Engineer: The target is the pilus assembly protein CpaE from Propionibacteriales, possibly just one domain: MISRELARELQPYLRWQPRNGDEFFIPQPEIADSIFLVSDMVVELVTRDNDTRFHFNGTVEWALDSVQVGQVIWLPREDQLRTLLGDHFLSLDAGPDGFVVAVSGPGHAMHTPPEPEAADAYARALLHVVGHGDSQASNQRASKAR

The starting design is a 78-residue minibinder: SEEEEELEEIREFIREHPRLVLQLLFMPKEFHDEVEEVFRSGSEEEILEFLEEKLERRSERFLRLMRWAIRRHKERQQ

Structure prediction before any mutation:
């Protein structure tokens, strides 16, 4: 699973379109350790005045207020991260110090530092790609590939 | 004790709002699969029985989730 730290760093570059089964966390101290699932049975996406919120099926008895999509952090799965890399992806290698992802850029291939989790290696590679201005194409592919 | 007072507060919240607590448990991954059948088709009595068993086990994650829910619910009633 992607670390919460890398997911938070990626968030400004990703245009998450929440779908059933996607994972996220709420960065509030009481519940930041919990991983939440987007479920069509419990939440609706409601857009009002260009503000999109998770709305908990309109129950007035629910203790949660609506939560803005910008106030939660998507935890992309390993397959979603791989899809976001798209044509930039060159390789994933497992070694004694962990996983390394290689991606192409305008010059030479970039290799991530070794990560204990492959998802974090993918996430670091993606952060490199989107931080250099290629974010629009990559974000579209991940959303569609679900 | 403080723990006993907290557990009684959670028990009262469950008894007053059983379906809301069940909705809350359906979202986190750690509880999602185990609550799914009761969420989809449970009677109020089955829901209460299930939630009472969850409280009996009193896992740390369950208790933190309940504290958060109770705090948010109280804030909404003001």
């Amino acid at each position: 699973m992607i670390s919460r730290e890398l997911a938070r760093e990626l968030q400004p570059y990703l245009r998450w379109q929440p779908r059933n089964g996607d994972e996220f966390f709420i960065p509030q101290p009481e519940i930041a350790d919990s991983i939440f699932l987007v479920s069509d049975m419990v939440v609706e996406l409601v857009t009002r005045d260009n503000d999109t919120r998770f709305h908990f099926n309109g129950t007035v008895e629910w203790a949660l207020d609506s939560v803005q999509v910008g106030q939660v952090i998507w935890l992309p799965r390993e397959d979603q991260l791989r899809t976001l890399l798209g044509d930039h992806f060159l390789s994933l290698d497992a070694g004694p110090d962990g996983f390394v992802v290689a991606v192409s850029g305008p010059g030479h291939a970039m290799h991530t530092p070794p990560e204990p989790e492959a998802a974090d290696a993918y996430a670091r590679a993606l952060l490199h790609v989107v931080g250099h201005g290629d974010s629009q194409a990559s974000n579209q592919r991940a959303s569609k590939a679900r | 004790s403080e723990e006993e007072e907290e557990l009684e507060e959670i028990r009262e919240f469950i008894r007053e709002h059983p379906r809301l607590v069940l909705q809350l448990l359906f979202m986190p991954k750690e509880f999602h699969d185990e609550v799914e059948e009761v969420f989809r088709s449970g009677s109020e009595e089955e829901i209460l029985e299930f939630l009472e068993e969850k409280l009996e086990r009193r896992s740390e994650r369950f208790l933190r989730l309940m504290r958060w829910a109770i705090r948010r619910h109280k804030e909404r009633q003001q």

Where does it sit?

Analyst: Binder helix 2 and the following loop lie against the target's I35 to V43, and also reach its F56 and W62. Helix 5 meets the target's I31 and its acidic E30, D33 and D65. All structures and binding changes here come from computation, not measurement. Each candidate puts swaps into the template, the best binder so far.

Engineer: Take L20I, K29W and R61Q. L20 touches target E61 and W62, K29 forms a salt bridge with target E23, and R61 hydrogen-bonds to target D33's backbone.

Analyst: Predicted affinity decreases sharply, and no reliable pose emerges. Removing positive charges beside acidic residues may hurt, but the swaps can't be separated.

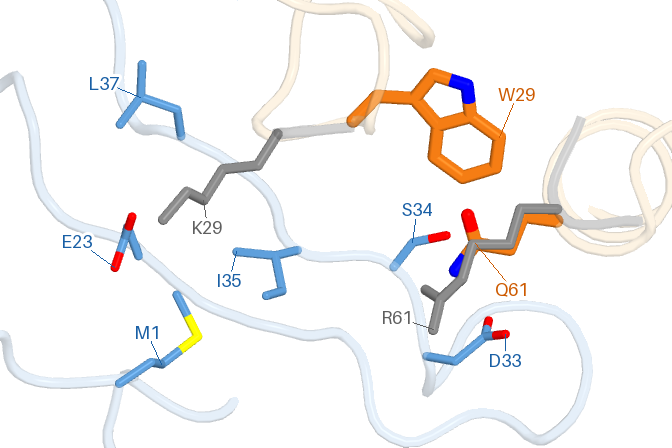
K29W and R61Q near target E23, D33 and I35, with old side chains gray, new ones orange and target residues blue. The close-ups each come from a single predicted structure, whose polar contacts are dashed; the description keeps to bonds found in a majority of the models.

Engineer: What about W68V with H73V? W68 hydrogen-bonds to target Q28 and lies against E30, I31 and L64; H73 has no consistent partner.

Analyst: It is predicted to bind worse. V73 reaches target W62, but V68 keeps only target E30. Valine probably can't replace the broad tryptophan ring.

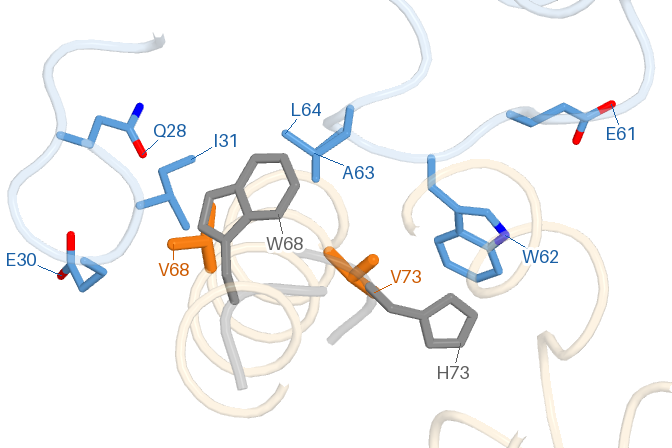
W68V and H73V with target Q28, E30, I31 and W62.

Engineer: And R72K? The arginine rests on target A63.

Analyst: Predicted affinity increases, making this the template. The lysine only grazes target Q28 and L64, while binder W68 gains target I26. The smaller side chain may let its neighbour settle better.

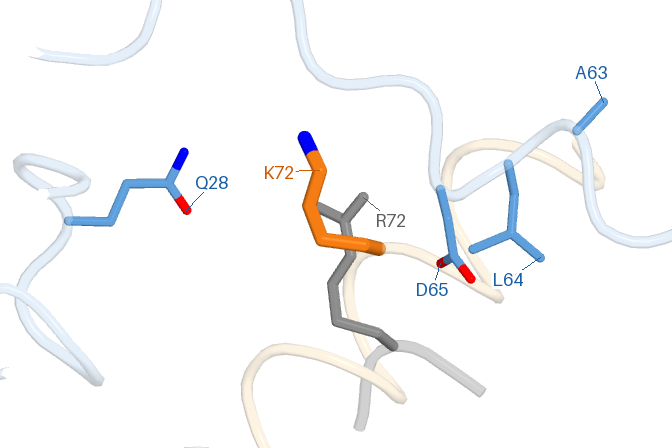
R72K with target Q28, A63 and L64.

Engineer: How does L65I fare? The leucine brushes target I31 and F36.

Analyst: Predicted affinity is essentially unchanged, so the template stays. Isoleucine brushes target I31 and S34, a similarly light hydrophobic contact.

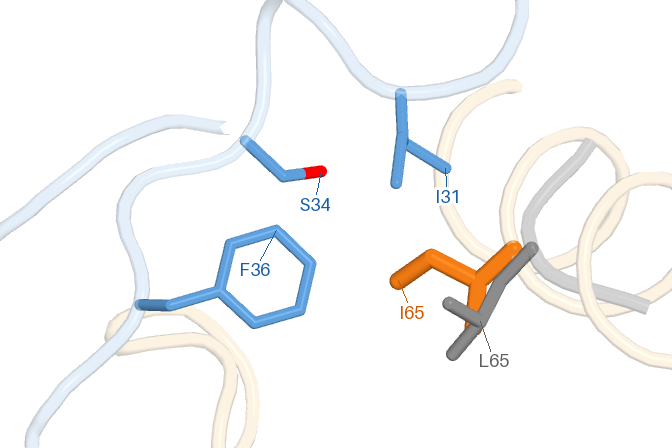
L65I with target I31, S34 and F36.

Engineer: Consider L20I, F39L and R71K. L20 contacts target W62 and D65, F39 covers target M41 and V42, and R71 bonds to target Q28 and E30.

Analyst: The candidate is predicted to bind about as well and isn't kept. I20 meets target V60 and W62, L39 retains M41, and K71 keeps the E30 salt bridge. These conservative swaps seem to preserve enough.

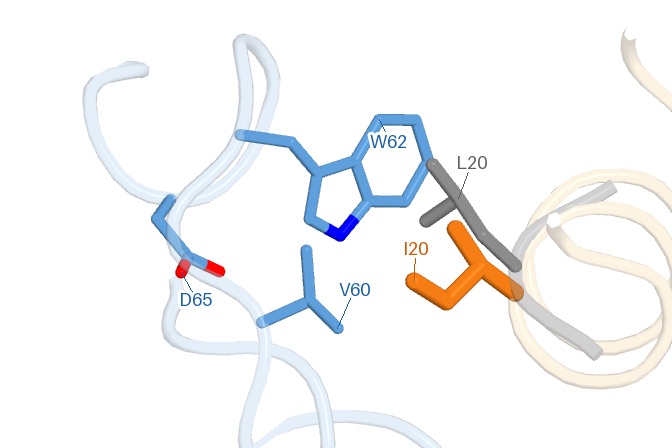
L20I with target V60, W62 and D65.

Engineer: What of F13A with L24I? F13 skims target W62, and L24 sits on target F56.

Analyst: Predicted affinity holds level, and the template stands. A13 has no lasting contact, and I24 shifts to target W62, perhaps trading one aromatic partner evenly for another.

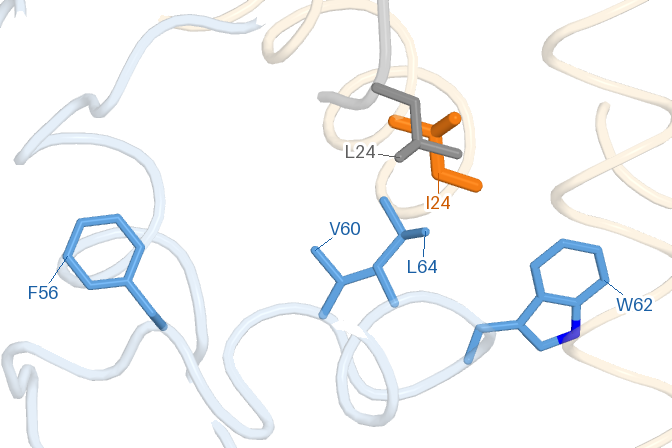
L24I with target F56 and W62.

Engineer: Now K29A, E30S and R40K. Besides its salt bridge, K29 contacts target I35 and L37. Binder E30 grazes target S34, and R40 grazes target M41.

Analyst: This is predicted to bind far worse, with no dependable pose. Losing the lysine is the likeliest cause, since the others hardly engage the target.

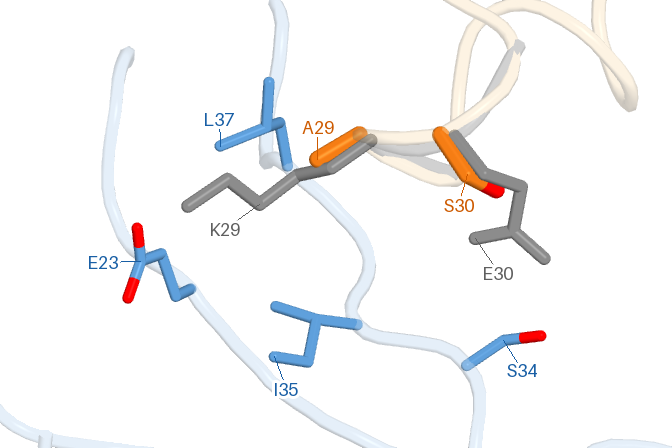
K29A and E30S overlaid on the template's pose, near target E23, S34, I35 and L37.

Engineer: Then L20D, M27F and R61E? L20 touches target W62 and D65, M27 nestles among target F24, F36, V42, V43 and F56, and R61 pairs with target D33.

Analyst: Predicted affinity decreases steeply. D20 hydrogen-bonds to target T59, and F27 gains target L64 but loses F24 and V43. E61 leaves the target, and binder R64 loses its salt bridge to target D33. Charge repulsion and a poorly fitting ring could both contribute.

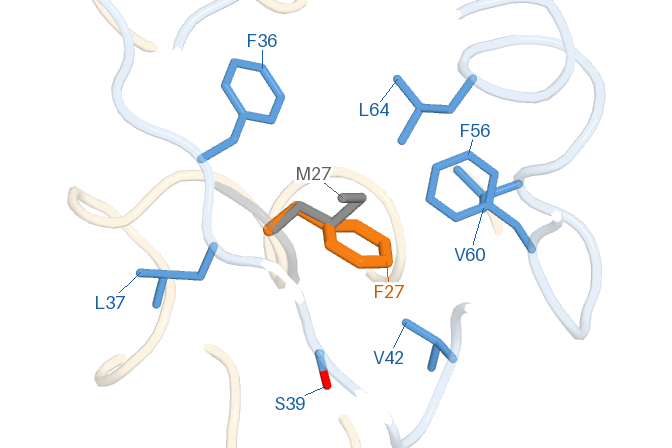
M27F with target F36, V42, F56 and L64.

Engineer: How about M27V, K29M and H73L? M27 occupies that hydrophobic patch, K29 pairs with target E23, and H73 now touches target W62.

Analyst: The candidate is predicted to bind much worse, and its placement is uncertain. Valine may be too short for the patch, and methionine has lysine's reach without its charge.

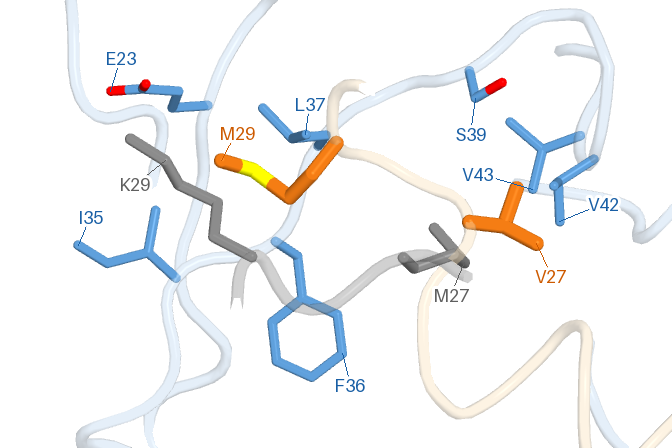
M27V and K29M superimposed on the template's pose, near target E23, F36 and V42.

Engineer: And K29L with E30K? K29 holds target E23, while binder E30 only skims target S34.

Analyst: There is a large decrease in predicted affinity, with no trustworthy pose. A lysine one position along apparently can't stand in for K29, though it might also do harm itself.

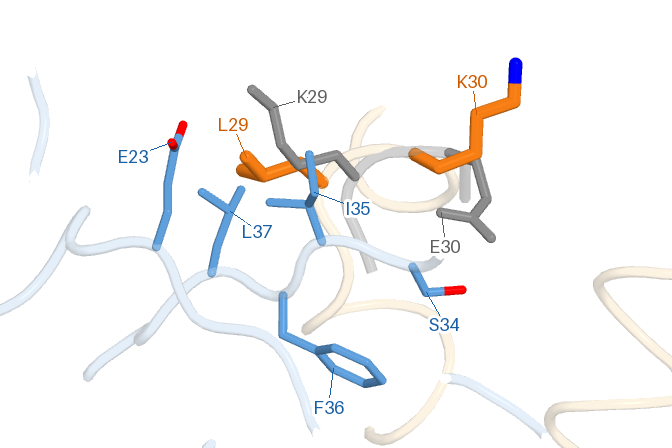
K29L and E30K placed on the template's pose, near target E23, S34 and I35.

Engineer: What does L20Q do alone? The leucine lies against target W62 and D65.

Analyst: Predicted affinity barely moves, and the template remains. Glutamine contacts target T59 and W62, suggesting this position needn't be hydrophobic.

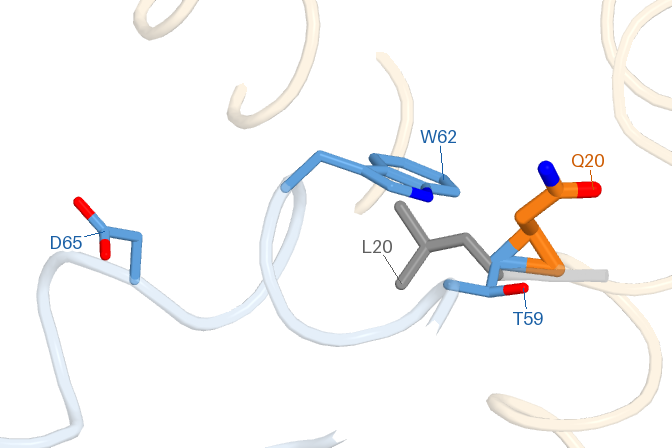
L20Q with target T59, W62 and D65.

Engineer: Take F13E and Q23E. F13 brushes target W62; Q23 touches target V42 and hydrogen-bonds to target N57's backbone.

Analyst: Predicted affinity decreases greatly, leaving no convincing pose. Glutamate can't donate a hydrogen bond as glutamine does. Alanine at 13 was tolerated alongside L24I, which points toward Q23E, but a charge at 13 could disturb the binder's fold.

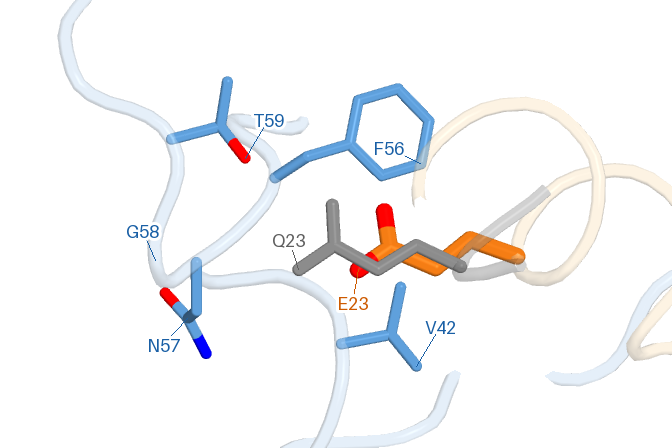
Q23E laid over the template's pose, near target V42, F56 and N57.

Engineer: What about L24N, R71L and K72E? L24 contacts target F56, R71 bonds to target Q28 and E30, and K72 grazes target Q28 and L64.

Analyst: It is predicted to bind far worse, without a credible pose. Helix 5 loses positive charge beside an acidic surface, and a hydrophobic contact turns polar. Either could be responsible.

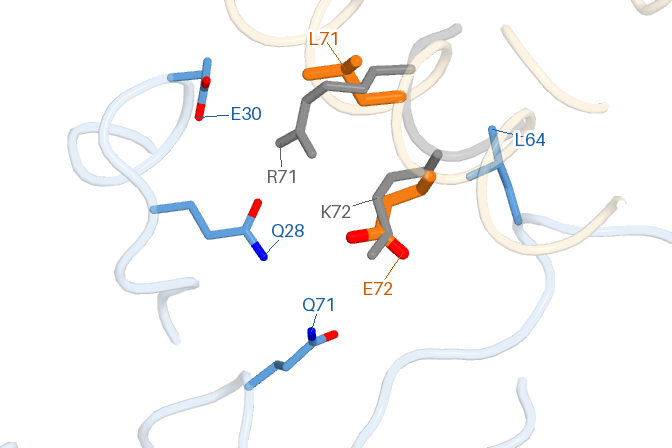
K72E and R71L with target Q28, E30 and L64.

Engineer: Now P28S with R64G. P28 rests on target F36; R64 touches target E30 and forms a salt bridge with D33.

Analyst: Predicted affinity increases substantially, and this becomes the template. Both new residues touch the target only lightly. Binder R67 picks up target E30, K72 reaches target A63, and R76 hydrogen-bonds to target E61's backbone. Smaller or more flexible residues may let the binder reseat, but the contacts don't fully explain the gain, and neither swap can be credited alone.

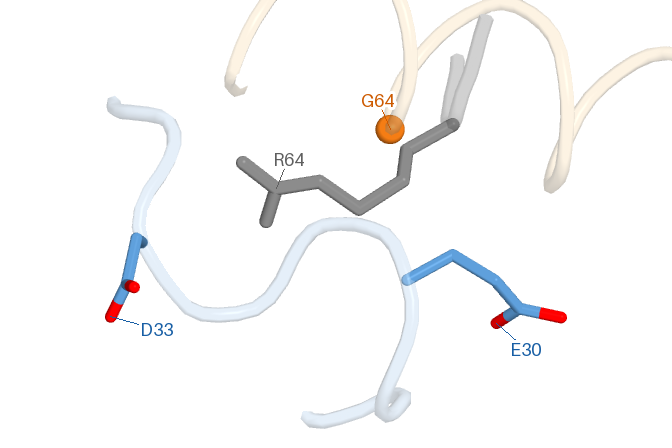
R64G with target E30 and D33.

Engineer: How do F26W and K29L fare? F26 covers target M41 and V42, and K29 still pairs with target E23.

Analyst: The pair is predicted to bind much worse. W26 moves to target S39. L29 keeps the backbone hydrogen bond to target I35 and contacts with I35 and L37, but the salt bridge is gone. That fits a need for charge at 29, although W26 may share the blame.

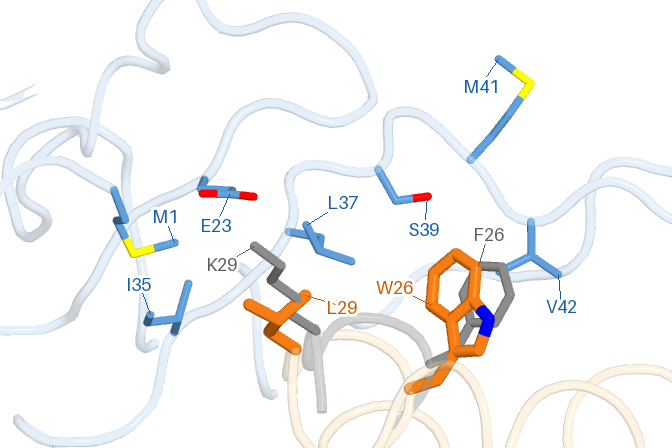
K29L and F26W with target E23, I35, S39, M41 and V42.

Engineer: And L65Y? Here the leucine sits against target F36.

Analyst: Predicted affinity decreases. Tyrosine keeps target F36, adds I31 and hydrogen-bonds to S34, while binder K72 loses target A63. Despite its extra contacts, the ring may displace helix 5.

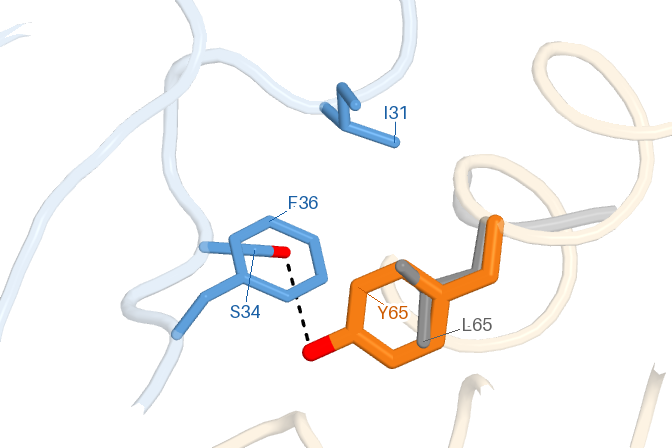
L65Y with target I31, S34 and F36.

Engineer: What of L65R with K72I? L65 contacts target F36, and K72 contacts target A63.

Analyst: This one is predicted to bind far worse. R65 hydrogen-bonds to target S34 but abandons F36, I72 merely brushes target Q28, and binder R61 loses its bond to target D33's backbone. A charge probably suits the hydrophobic spot at 65 poorly, though K72I may also cost something.

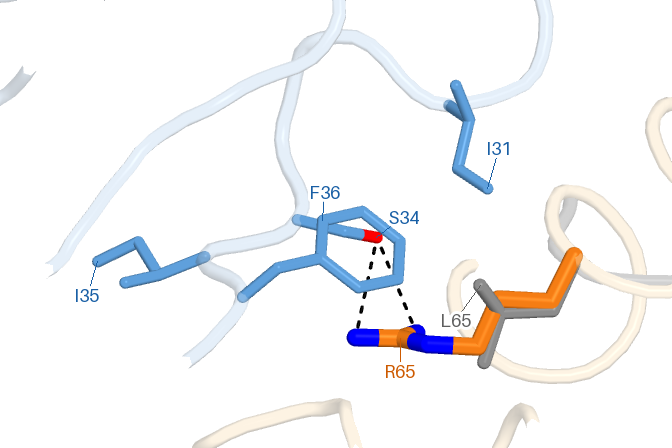
L65R with target I31, S34 and F36.

Engineer: Consider L20Q, L65I and H73I. L20 and H73 both touch target W62, and L65 touches target F36.

Analyst: It is predicted to bind better and becomes the template. Q20 meets target L64, I65 contacts target I31 and F36, and I73 lies on target A63 and L64. Binder M27 also regains target F24 and V43. L20Q and L65I were each neutral on an earlier template, so I73's hydrophobic fit may matter, but nothing isolates it.

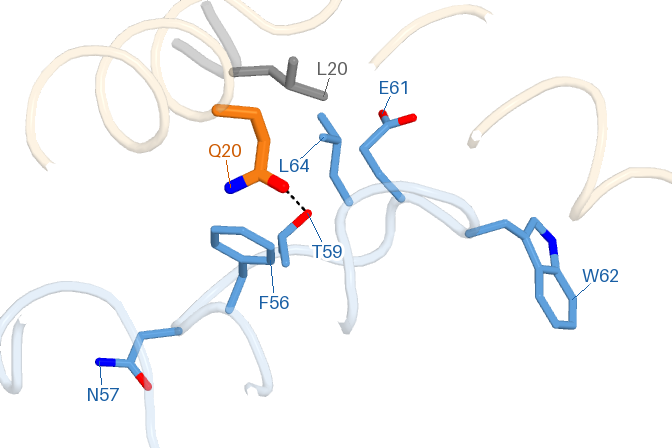
L20Q with target F56, W62 and L64.

Engineer: And I73W? The isoleucine rests on target A63 and L64.

Analyst: Predicted affinity decreases, so isoleucine stays. Tryptophan contacts target W62 and A63, and both it and binder Q20 lose target L64. The ring is probably too bulky for the same fit.

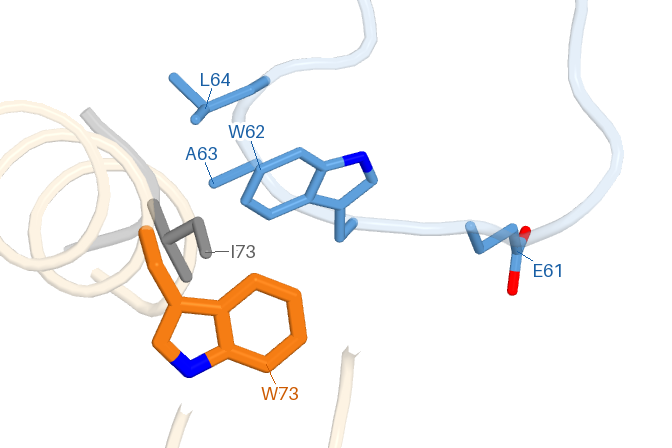
I73W with target W62, A63 and L64.

Engineer: Which design is best overall?

Analyst: The one carrying L20Q, P28S, R64G, L65I, R72K and H73I. It is predicted to bind far better than the start, with a confidently modelled interface. Its sequence is: SEEEEELEEIREFIREHPRQVLQLLFMSKEFHDEVEEVFRSGSEEEILEFLEEKLERRSERFLGIMRWAIRKIKERQQ

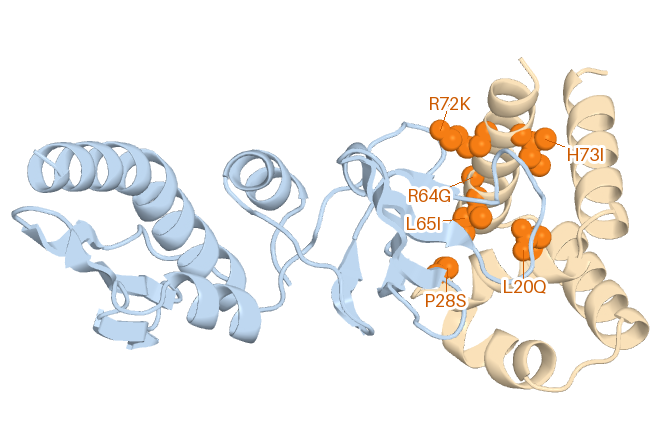
The final complex, with the target pale blue, the binder pale orange and side chains that differ from the start as orange spheres.

Engineer: So what does this target want from a binder?

Analyst: The predictions favor a hydrophobic centre with well-placed positive charges around it. Binder L24, F26 and M27 cover the target's F24, M41, V42, V43 and F56, and W68 spans its I26, I31 and V67. Backbone hydrogen bonds join binder 27 and 29 to target L37 and I35, and binder Q23 bonds to target N57's backbone.

They favor lysine at 29, facing target E23: every candidate replacing it is predicted to bind far worse, though each carries other swaps. Positive side chains at 61, 71 and 76 suit the target's D33, E30 and D65. The best design also has lysine at 72, small residues at 28 and 64, and isoleucine at 65 and 73, while position 20 accepts leucine, isoleucine or glutamine.

The predictions argue against large aromatics at 65 and 73. Less certainly, since these swaps come in groups, they also argue against replacing M27, shrinking W68, putting a charge at 65, or placing acids at 23, 61 or 72.